# An antibody Fv against an AsnC family transcriptional regulator

A loop proline was the landmark of this site on an AsnC family transcriptional regulator. It lay beside a helix bearing both charged and hydrophobic side chains, and the starting Fv reached across the two. Every structure and binding outcome described here came from computation, with no experimental measurement behind it.

Target sequence: MVRAYVLITATAGKALEVVERLRSSPGVIHADAITGEYDVIAEVEAEDIAGIGRLVVERVQSNGVLKTITCLAVQ

Starting Fv: VH: QVQLVQSGAEVKKPGASVKVSCKGSGYTSTNVLIHWVRQAPGQRLEWIGEIATKNGNTKYNQKFKGRVTLTVDISASTAYMELSSLRSEDTAVYYCARADIGRLEEIWGQGTLVTVSS VL: DVVMTQSPLSLPVTPGEPASISCRSSQSVQNSNGNNFLNWYLQKPGQSPQLLIYGASNRASGVPDRFSGSGSGTDFTLKISRVEAEDVGVYYCMQYFDFPYTFGQGTKVEIK

Backbone model:
């Protein structure tokens, strides 16, 4: 299993909707609305790095999400 | 290509409930979900909802709010869709589809005809 | 709900000729990175749907290269470069950008 943290900029007013969607998604371990530069952080997992990429594109980056940065967990 | 195995056709009266089963594999994976989709005669496909098989988390089409329940029995490798308060317009073929987000695989069941008639 | 509209709804074809199916969404299904949340399915007579194209333009595993998808935003096209007899059935587009996921009406492709 590969783990990653995804930092998310949400559309104005959509952060909690994005969190709710992510918490119900497969491959999402945690998702929280946060303060600071980004609006949502998600911890995700997949079998390999390509799986992380597909999960981000297909489940994370849908409606309500403007930008993501994927940080692979080193460990 | 392995096909998901669904329970057999059902005939129900209005007001009853139906529970369709969908036996498959890989339901312990964190990246697997089961979609449920129906097709009434001569109509388009209609998405009912989805369930993440490992943790049981669901998302429903609001059209079915309060009438549909999706569940998974991991030990039996079987997903279930229960639809209550049946109406004649619920007559359709009901499909399950297994999506593996990590592998971009999508496998469909054979369909289950549910007929609602008085 | 995002409404998906296909045209034509019926498409008689001669084997060996090209075919083209249009799908239009009532709102954009493209994100800010340019990814399009649009799939194409084929339902052959008496069978379950099968995935042909995901993300508007990517062929699913095992799908012949005569199938191609294109388009962005609200306007999408599925092309079959040379139709074969086994390509008959109903073709559906589907958006997965926003809940609920929604399908087009279907395009019935048949040999004339």
């Amino acid at each position: 299993m590969v783990r990653a943290y995804v930092l998310i900029t949400a559309t104005a007013g959509k952060a909690l909707e994005v969190v709710e969607r992510l918490r119900s998604s497969p491959g999402v371990i945690h998702a929280d609305a946060i303060t600071g530069e980004y609006d949502v952080i998600a911890e995700v997992e997949a079998e390999d790095i390509a799986g992380i990429g597909r999960l981000v594109v297909e489940r994370v980056q849908s409606n309500g999400v403007l930008k993501t940065i994927t940080c692979l967990a080193v460990q | 290509q392995v096909q998901l195995v669904q329970s057999g056709a059902e005939v129900k009266k209005p007001g009853a409930s139906v529970k369709v089963s969908c036996k498959g594999s890989g339901y312990t994976s964190t990246n697997v979900l089961i979609h449920w989709v129906r097709q009434a005669p001569g109509q388009r496909l209609e998405w009912i909802g989805e369930i993440a098989t490992k943790n049981g988390n669901t998302k429903y089409n609001q059209k079915f709010k309060g009438r549909v329940t999706l569940t998974v029995d991991i030990s039996a490798s079987t997903a279930y869709m229960e639809l209550s308060s049946l109406r004649s317009e619920d007559t359709a073929v009901y499909y399950c589809a297994r999506a593996d987000i990590g592998r971009l695989e999508e496998i469909w069941g054979q369909g289950t005809l549910v007929t609602v008639s008085s | 709900d995002v409404v998906m509209t296909q045209s034509p709804l019926s498409l008689p074809v001669t084997p060996g000729e090209p075919a083209s199916i249009s799908c239009r969404s009532s709102q954009s299904v493209q994100n800010s990175n340019g990814n399009n949340f649009l799939n194409w399915y084929l339902q052959k007579p008496g069978q379950s749907p099968q995935l042909l194209i995901y993300g508007a333009s990517n062929r699913a595993s095992g799908v012949p290269d005569r199938f191609s998808g294109s388009g962005s935003g609200t306007d999408f096209t599925l092309k079959i470069s040379r139709v074969e007899a086994e390509d008959v059935g109903v073709y559906y587009c589907m958006q997965y950008f926003d809940f609920p996921y929604t399908f087009g009406q279907g395009t019935k492709v048949e040999i004339k």

Numbering is sequential along each chain and follows no antibody scheme. Binder residues are marked heavy or light, and unmarked residues belong to the target. Each candidate was built on the baseline, meaning the best design up to that point, and compared with it.

## The helix face and its flanking loops

Heavy I101W replaced a CDR-H3 isoleucine that rested against target L55 and R59. With the tryptophan in place, predicted binding was far weaker than the baseline's. No reliable pose emerged, so the cause was uncertain, but an indole may have been too large for a spot that held a compact aliphatic group.

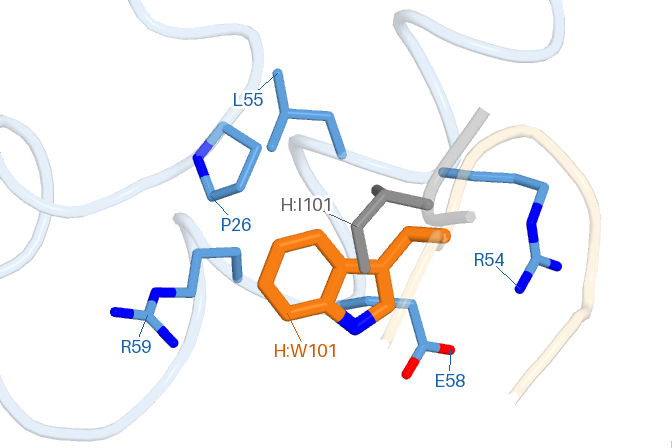
Heavy I101W, with the old side chain in gray, the new one in orange, and target P26, R54, L55, E58 and R59 in blue. The close-ups each come from a single predicted structure, whose polar contacts are dashed; the text counts only contacts that most of the models share.

Light F37S/Y101Q removed two aromatics: a CDR-L1 phenylalanine lying across V57, E58, Q61 and S62, and a CDR-L3 tyrosine hydrogen-bonded to R59. Checked in silico, the pair looked like a large downgrade. The Fv could not be placed with confidence. Losing the broad ring against the helix was a plausible cause, although neither mutation was tested alone.

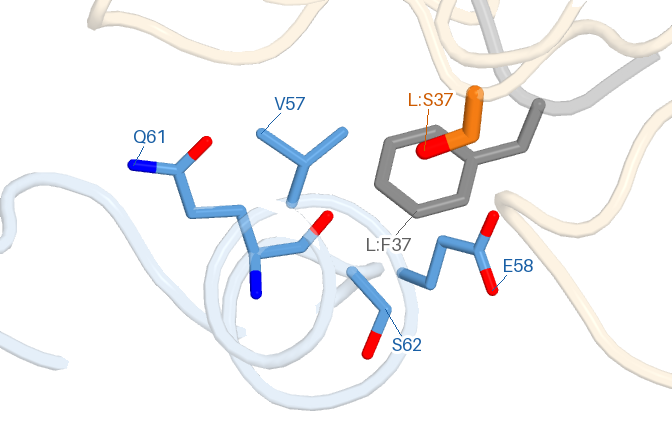
Light F37S beside target V57, E58, Q61 and S62.

Light S32I/F97Y changed a CDR-L1 serine hydrogen-bonded to the L66 backbone and a CDR-L3 phenylalanine lying on S62 and N63. The predicted change in binding was essentially none, and the baseline stayed. Isoleucine traded the hydrogen bond for packing against L66, while tyrosine kept the ring's contacts and the main-chain bond to N63. Heavy I101 gained P26 as heavy L104 lost R54, so the small shifts may have cancelled.

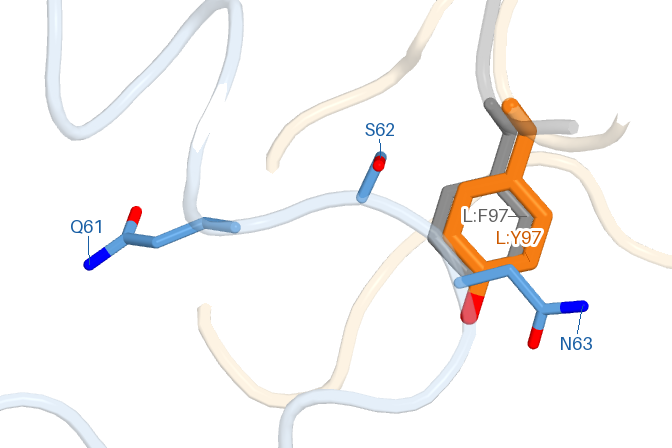
Light F97Y with target Q61, S62 and N63.

Heavy L33V/G102R shortened a CDR-H1 leucine touching the landmark P26 and replaced a CDR-H3 glycine whose backbone bonded to R54. Carrying both, the Fv was predicted to interact far more weakly than the baseline, and its pose was unresolved. An arginine so near R54 could have brought crowding and charge repulsion, though this pair did not isolate it.

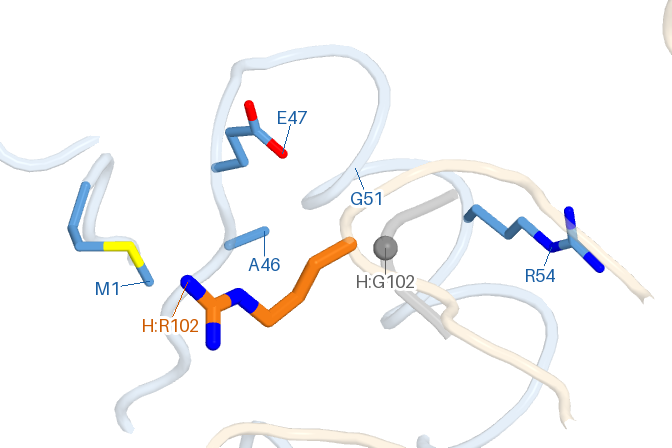
Heavy G102R among target M1, A46, E47, G51 and R54.

Light N33L altered a CDR-L1 asparagine that only grazed Q61. With leucine there, modelled binding was about the same, and the mutation was not kept. The leucine settled against Q61, but a nonpolar contact with a polar side chain apparently added little.

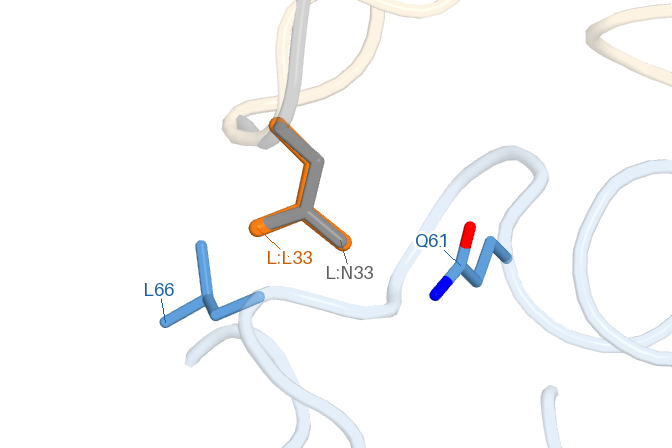
Light N33L near target Q61 and L66.

Heavy N31L came together with light S32N. The heavy asparagine, in CDR-H1, had only skimmed P26, G27, E45, A46 and E47, while the light serine bonded to the L66 backbone. In silico, this looked like a large upgrade, and it became the baseline.

Heavy L31 nestled against A46, G51 and L55, and light N32 kept the backbone bond while adding packing against L66. Heavy T30 exchanged its bond to G27 for bonds to E47, heavy I101 reached E58, and light Y101 lost its bond to R59. Covering a nonpolar patch with leucine seemed a likely benefit, but the credit belonged to the pair.

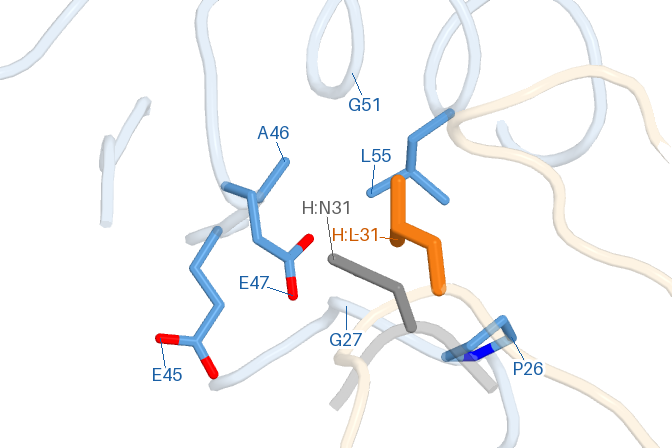
Heavy N31L with target P26, G27, E45, A46, E47, G51 and L55.

## The N63 loop and the heavy-chain rim

Light D98N neutralized a CDR-L3 aspartate that touched and hydrogen-bonded to N63 while sitting near the like-charged E17. The computed change in binding was a large decrease. Asparagine kept both interactions with N63 and removed the apparent repulsion, so the contacts did not explain the result.

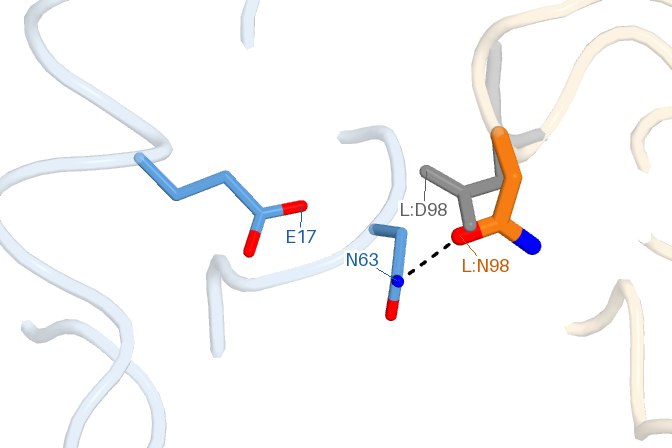
Light D98N with target E17 and N63.

Heavy R103Q was paired with light D98H, at that same aspartate. The CDR-H3 arginine, salt-bridged to E47 in the starting design, by now only brushed R54. Carrying these mutations, the Fv formed a far weaker modelled interaction than the baseline. Glutamine stayed marginal, histidine nearly lost touch with N63, and heavy T30 came away from M1. Together with the preceding candidate, this suggested a preference for aspartate at light 98.

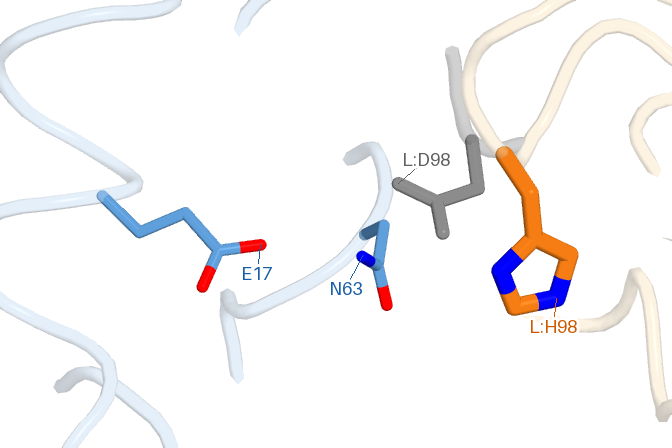
Light D98H beside target E17 and N63.

Heavy N57Q and light N32V changed two asparagines that bonded to the target backbone. The first, in CDR-H2, bonded to R23 and touched S24, and the second engaged L66. With both mutations in place, predicted binding was weaker than the baseline's. Packing against S24 and L66 survived, but both hydrogen bonds disappeared, and new contacts with E58 came alongside losses at M1, E45 and S62. The missing bonds probably mattered, though light 32 had earlier given up its bond in a candidate that showed no net cost.

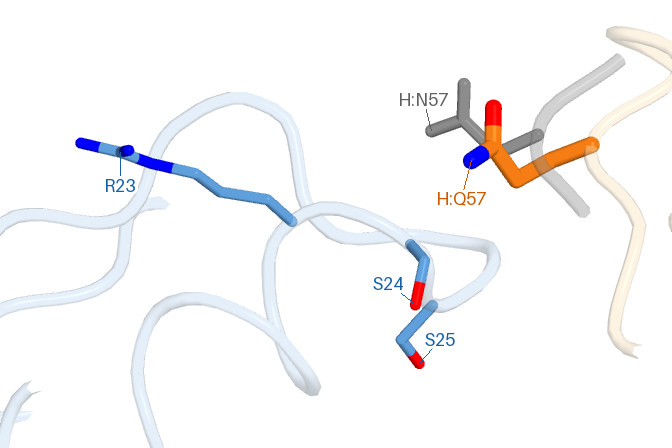
Heavy N57Q with target R23, S24 and S25.

Heavy R103D reversed the charge of the arginine at the fringe of R54. Checked computationally, it looked like a wash and was not carried forward. Aspartate hardly reached R54 either, which suggested that an opposite charge offered little without close contact.

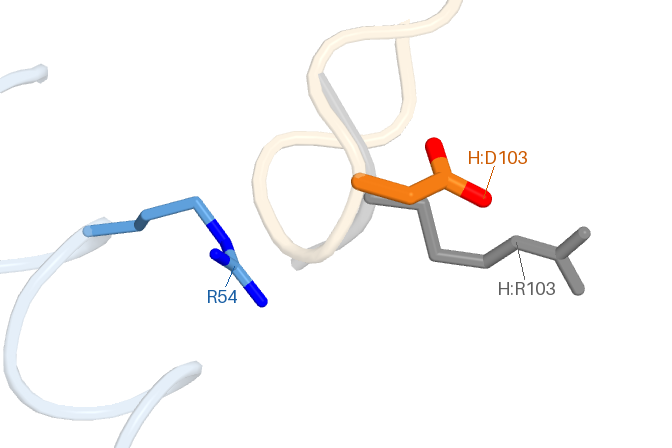
Heavy R103D near target R54.

Heavy G102D/R103Y replaced that arginine along with the neighboring glycine, whose backbone bonded to R54. The predicted effect on binding was a large decrease, with no dependable pose. Both candidates that replaced this glycine had fared similarly, so CDR-H3 may have needed its small size or backbone freedom. Each, however, carried a second mutation.

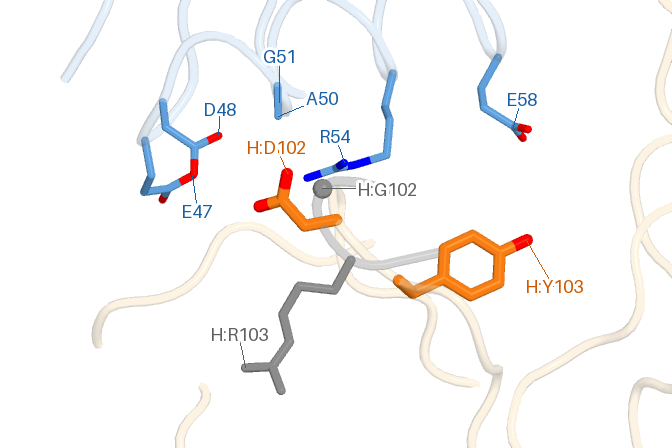
Heavy G102D/R103Y laid onto the earlier design's pose, with target E47, D48, A50, G51, R54 and E58.

Heavy N55R lengthened a CDR-H2 residue in faint contact with S25 and V28. Carrying the arginine, the Fv was predicted to bind more strongly, and this candidate became the baseline. The new side chain only grazed V28 and I29, but heavy T30 regained its main-chain bond to G27. The benefit may have been indirect or electrostatic, and the arginine's own contacts in this model did not account for it.

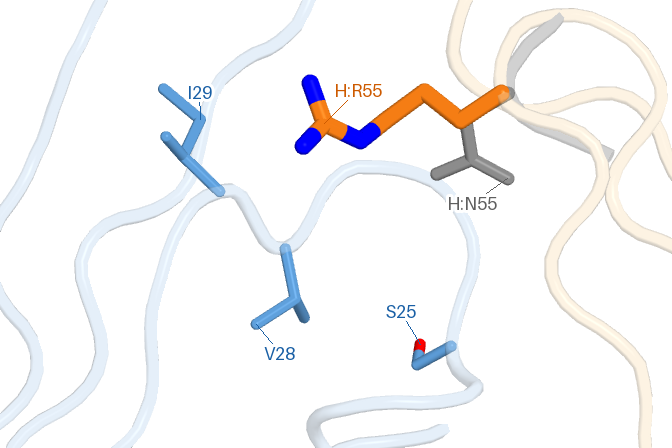
Heavy N55R with target S25, V28 and I29.

## Around P26, E58 and Q61

Heavy L33W/A52V enlarged two residues that rested on P26, one from CDR-H1 and one from CDR-H2. With both in place, expected binding was far weaker than the baseline's. Each still touched P26, and valine added S25, but nearby contacts rearranged. Heavy T30 gained a hydrogen bond to E45 while losing its backbone bond to E47 and its packing against M1 and E45. Extra bulk around the proline may have displaced CDR-H1.

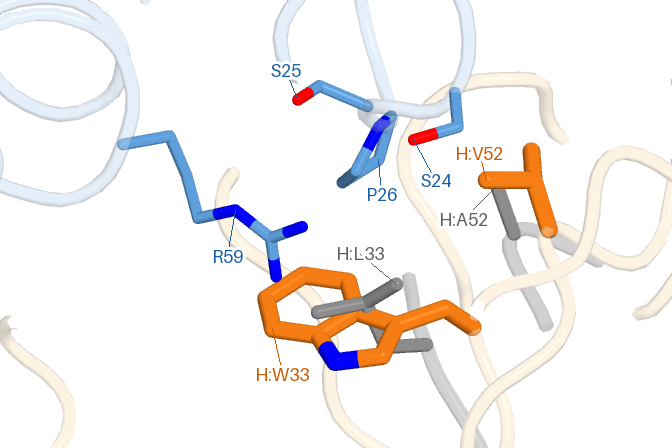
Heavy L33W/A52V with target S24, S25, P26 and R59.

Heavy A52W and light F97T changed the alanine against P26 and the ring lying on S62 and N63. In silico, the combination looked like a large downgrade. Tryptophan spread over S25, P26 and G27, while threonine scarcely reached the ring's former partners. Heavy T30 lost hydrogen bonds to G27 and E47, as did light N32 to L66. Crowding at the proline, loss of the ring, or both could have been responsible.

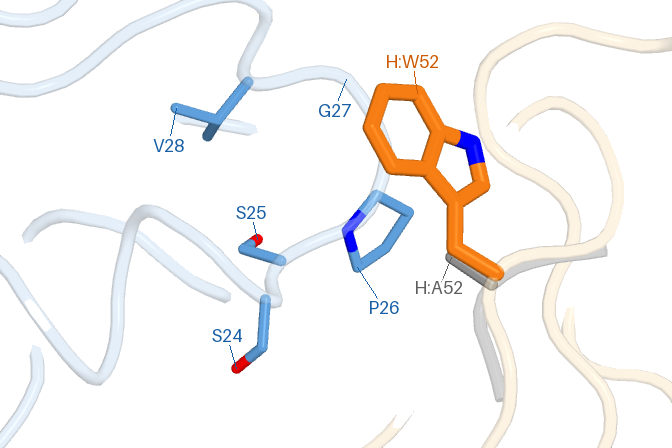
Heavy A52W with target S24, S25, P26, G27 and V28.

Heavy S29R and light F97A replaced a CDR-H1 serine just within reach of E47 and the same ring on S62 and N63. The computed change in binding was a steep decrease. Arginine leaned against E47, but alanine kept only a trace of contact with N63. Hydrogen bonds to G27, R54 and L66 were lost, although CDR-H3 gained contacts with P26, L55 and E58. Removal of the light 97 ring was shared with the previous candidate, making it the likelier cause.

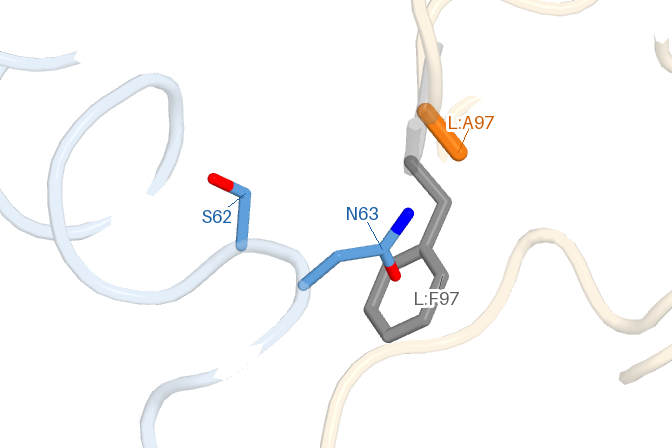
Light F97A beside target S62 and N63.

Heavy L33V/A99H trimmed the leucine on P26 and replaced a CDR-H3 alanine that had no consistent target contact. Carrying the pair, the Fv formed a stronger predicted interaction and became the baseline. Histidine lay against E58 and hydrogen-bonded to it, while valine left P26 and only brushed R59. Light Y96 switched from bonding with E58 to packing against it, and heavy I101 gained contact with L55.

Engaging the glutamate plausibly helped, though neither mutation was isolated. Heavy L33V was evidently tolerable in this setting, which pointed toward heavy G102R as the problem in their earlier pairing.

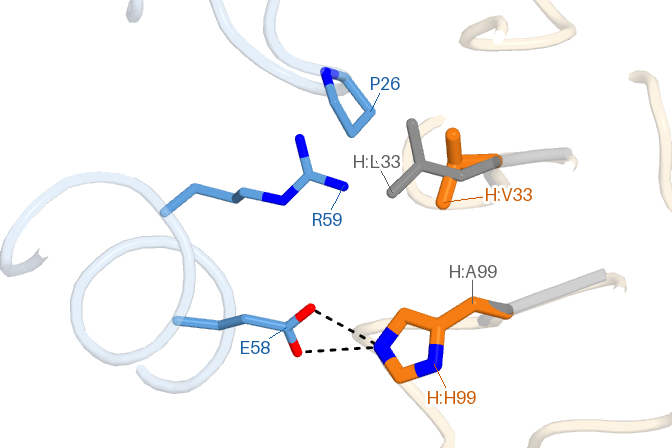
Heavy L33V/A99H with target P26, E58 and R59.

Heavy R55K/T58A changed two CDR-H2 residues: the arginine, which now formed a salt bridge with E45, and a threonine that skimmed S24. With these in place, predicted binding about matched that of the baseline, which was retained. Lysine bonded to the backbone of R23, S25 and V28, alanine made no lasting contact, and heavy N57 lost its bond to R23. One set of polar interactions seemed to have replaced another of similar worth.

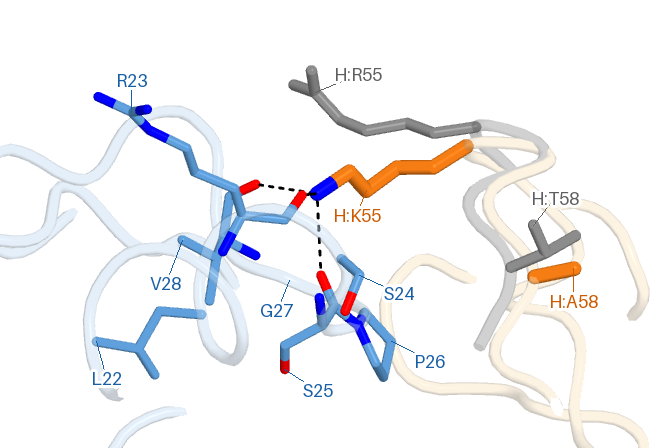
Heavy R55K/T58A alongside target residues L22 through V28.

Light N35L replaced a CDR-L1 asparagine that by this stage made only glancing contact with V57 and Q61. Checked in silico, it looked like a wash and was not kept. Leucine met V57, but light N33 lost a hydrogen bond to Q61, possibly offsetting the added packing.

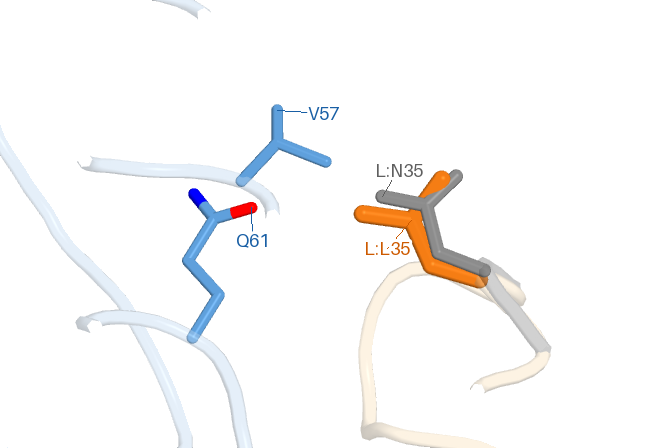
Light N35L with target V57 and Q61.

## The whole interface

The best design overall carried heavy N31L/L33V/N55R/A99H and light S32N. It ranked far above the starting Fv in predicted binding, and its interface was modelled with confidence.

Final Fv: VH: QVQLVQSGAEVKKPGASVKVSCKGSGYTSTLVVIHWVRQAPGQRLEWIGEIATKRGNTKYNQKFKGRVTLTVDISASTAYMELSSLRSEDTAVYYCARHDIGRLEEIWGQGTLVTVSS VL: DVVMTQSPLSLPVTPGEPASISCRSSQSVQNNNGNNFLNWYLQKPGQSPQLLIYGASNRASGVPDRFSGSGSGTDFTLKISRVEAEDVGVYYCMQYFDFPYTFGQGTKVEIK

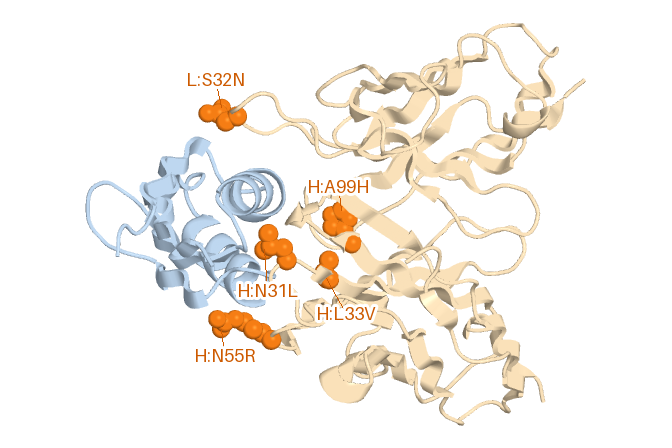
The final complex, with the target in pale blue, the binder in pale orange, and side chains that differ from the start as orange spheres.

Along the target's helix, the predictions favored aliphatic side chains of moderate size, with heavy L31 on the A46, G51 and L55 patch and heavy I101 against R54, L55, E58 and R59. The best model surrounded E58 with heavy H99, light F37 and light Y96, and paired R59 with the acidic heavy E50. At the N63 loop, the preference was for an aromatic ring at light 97 and aspartate at light 98, with light F99 resting on R21.

Around the edges, the favored designs had a long basic residue at heavy 55, heavy T30 anchored on G27 and E47, and asparagines at heavy 57 and light 32 bonding to the target backbone. Reversing the charge at heavy 103, or adding leucine at light 33 or 35, brought no predicted gain.

The predictions argued against tryptophan at heavy 101 and against neutralizing light D98, despite its acidic neighbor on the target. Less directly, because the evidence came from paired mutations, they favored keeping glycine at heavy 102, retaining the light-chain aromatics, and leaving heavy 33 and 52 small around P26.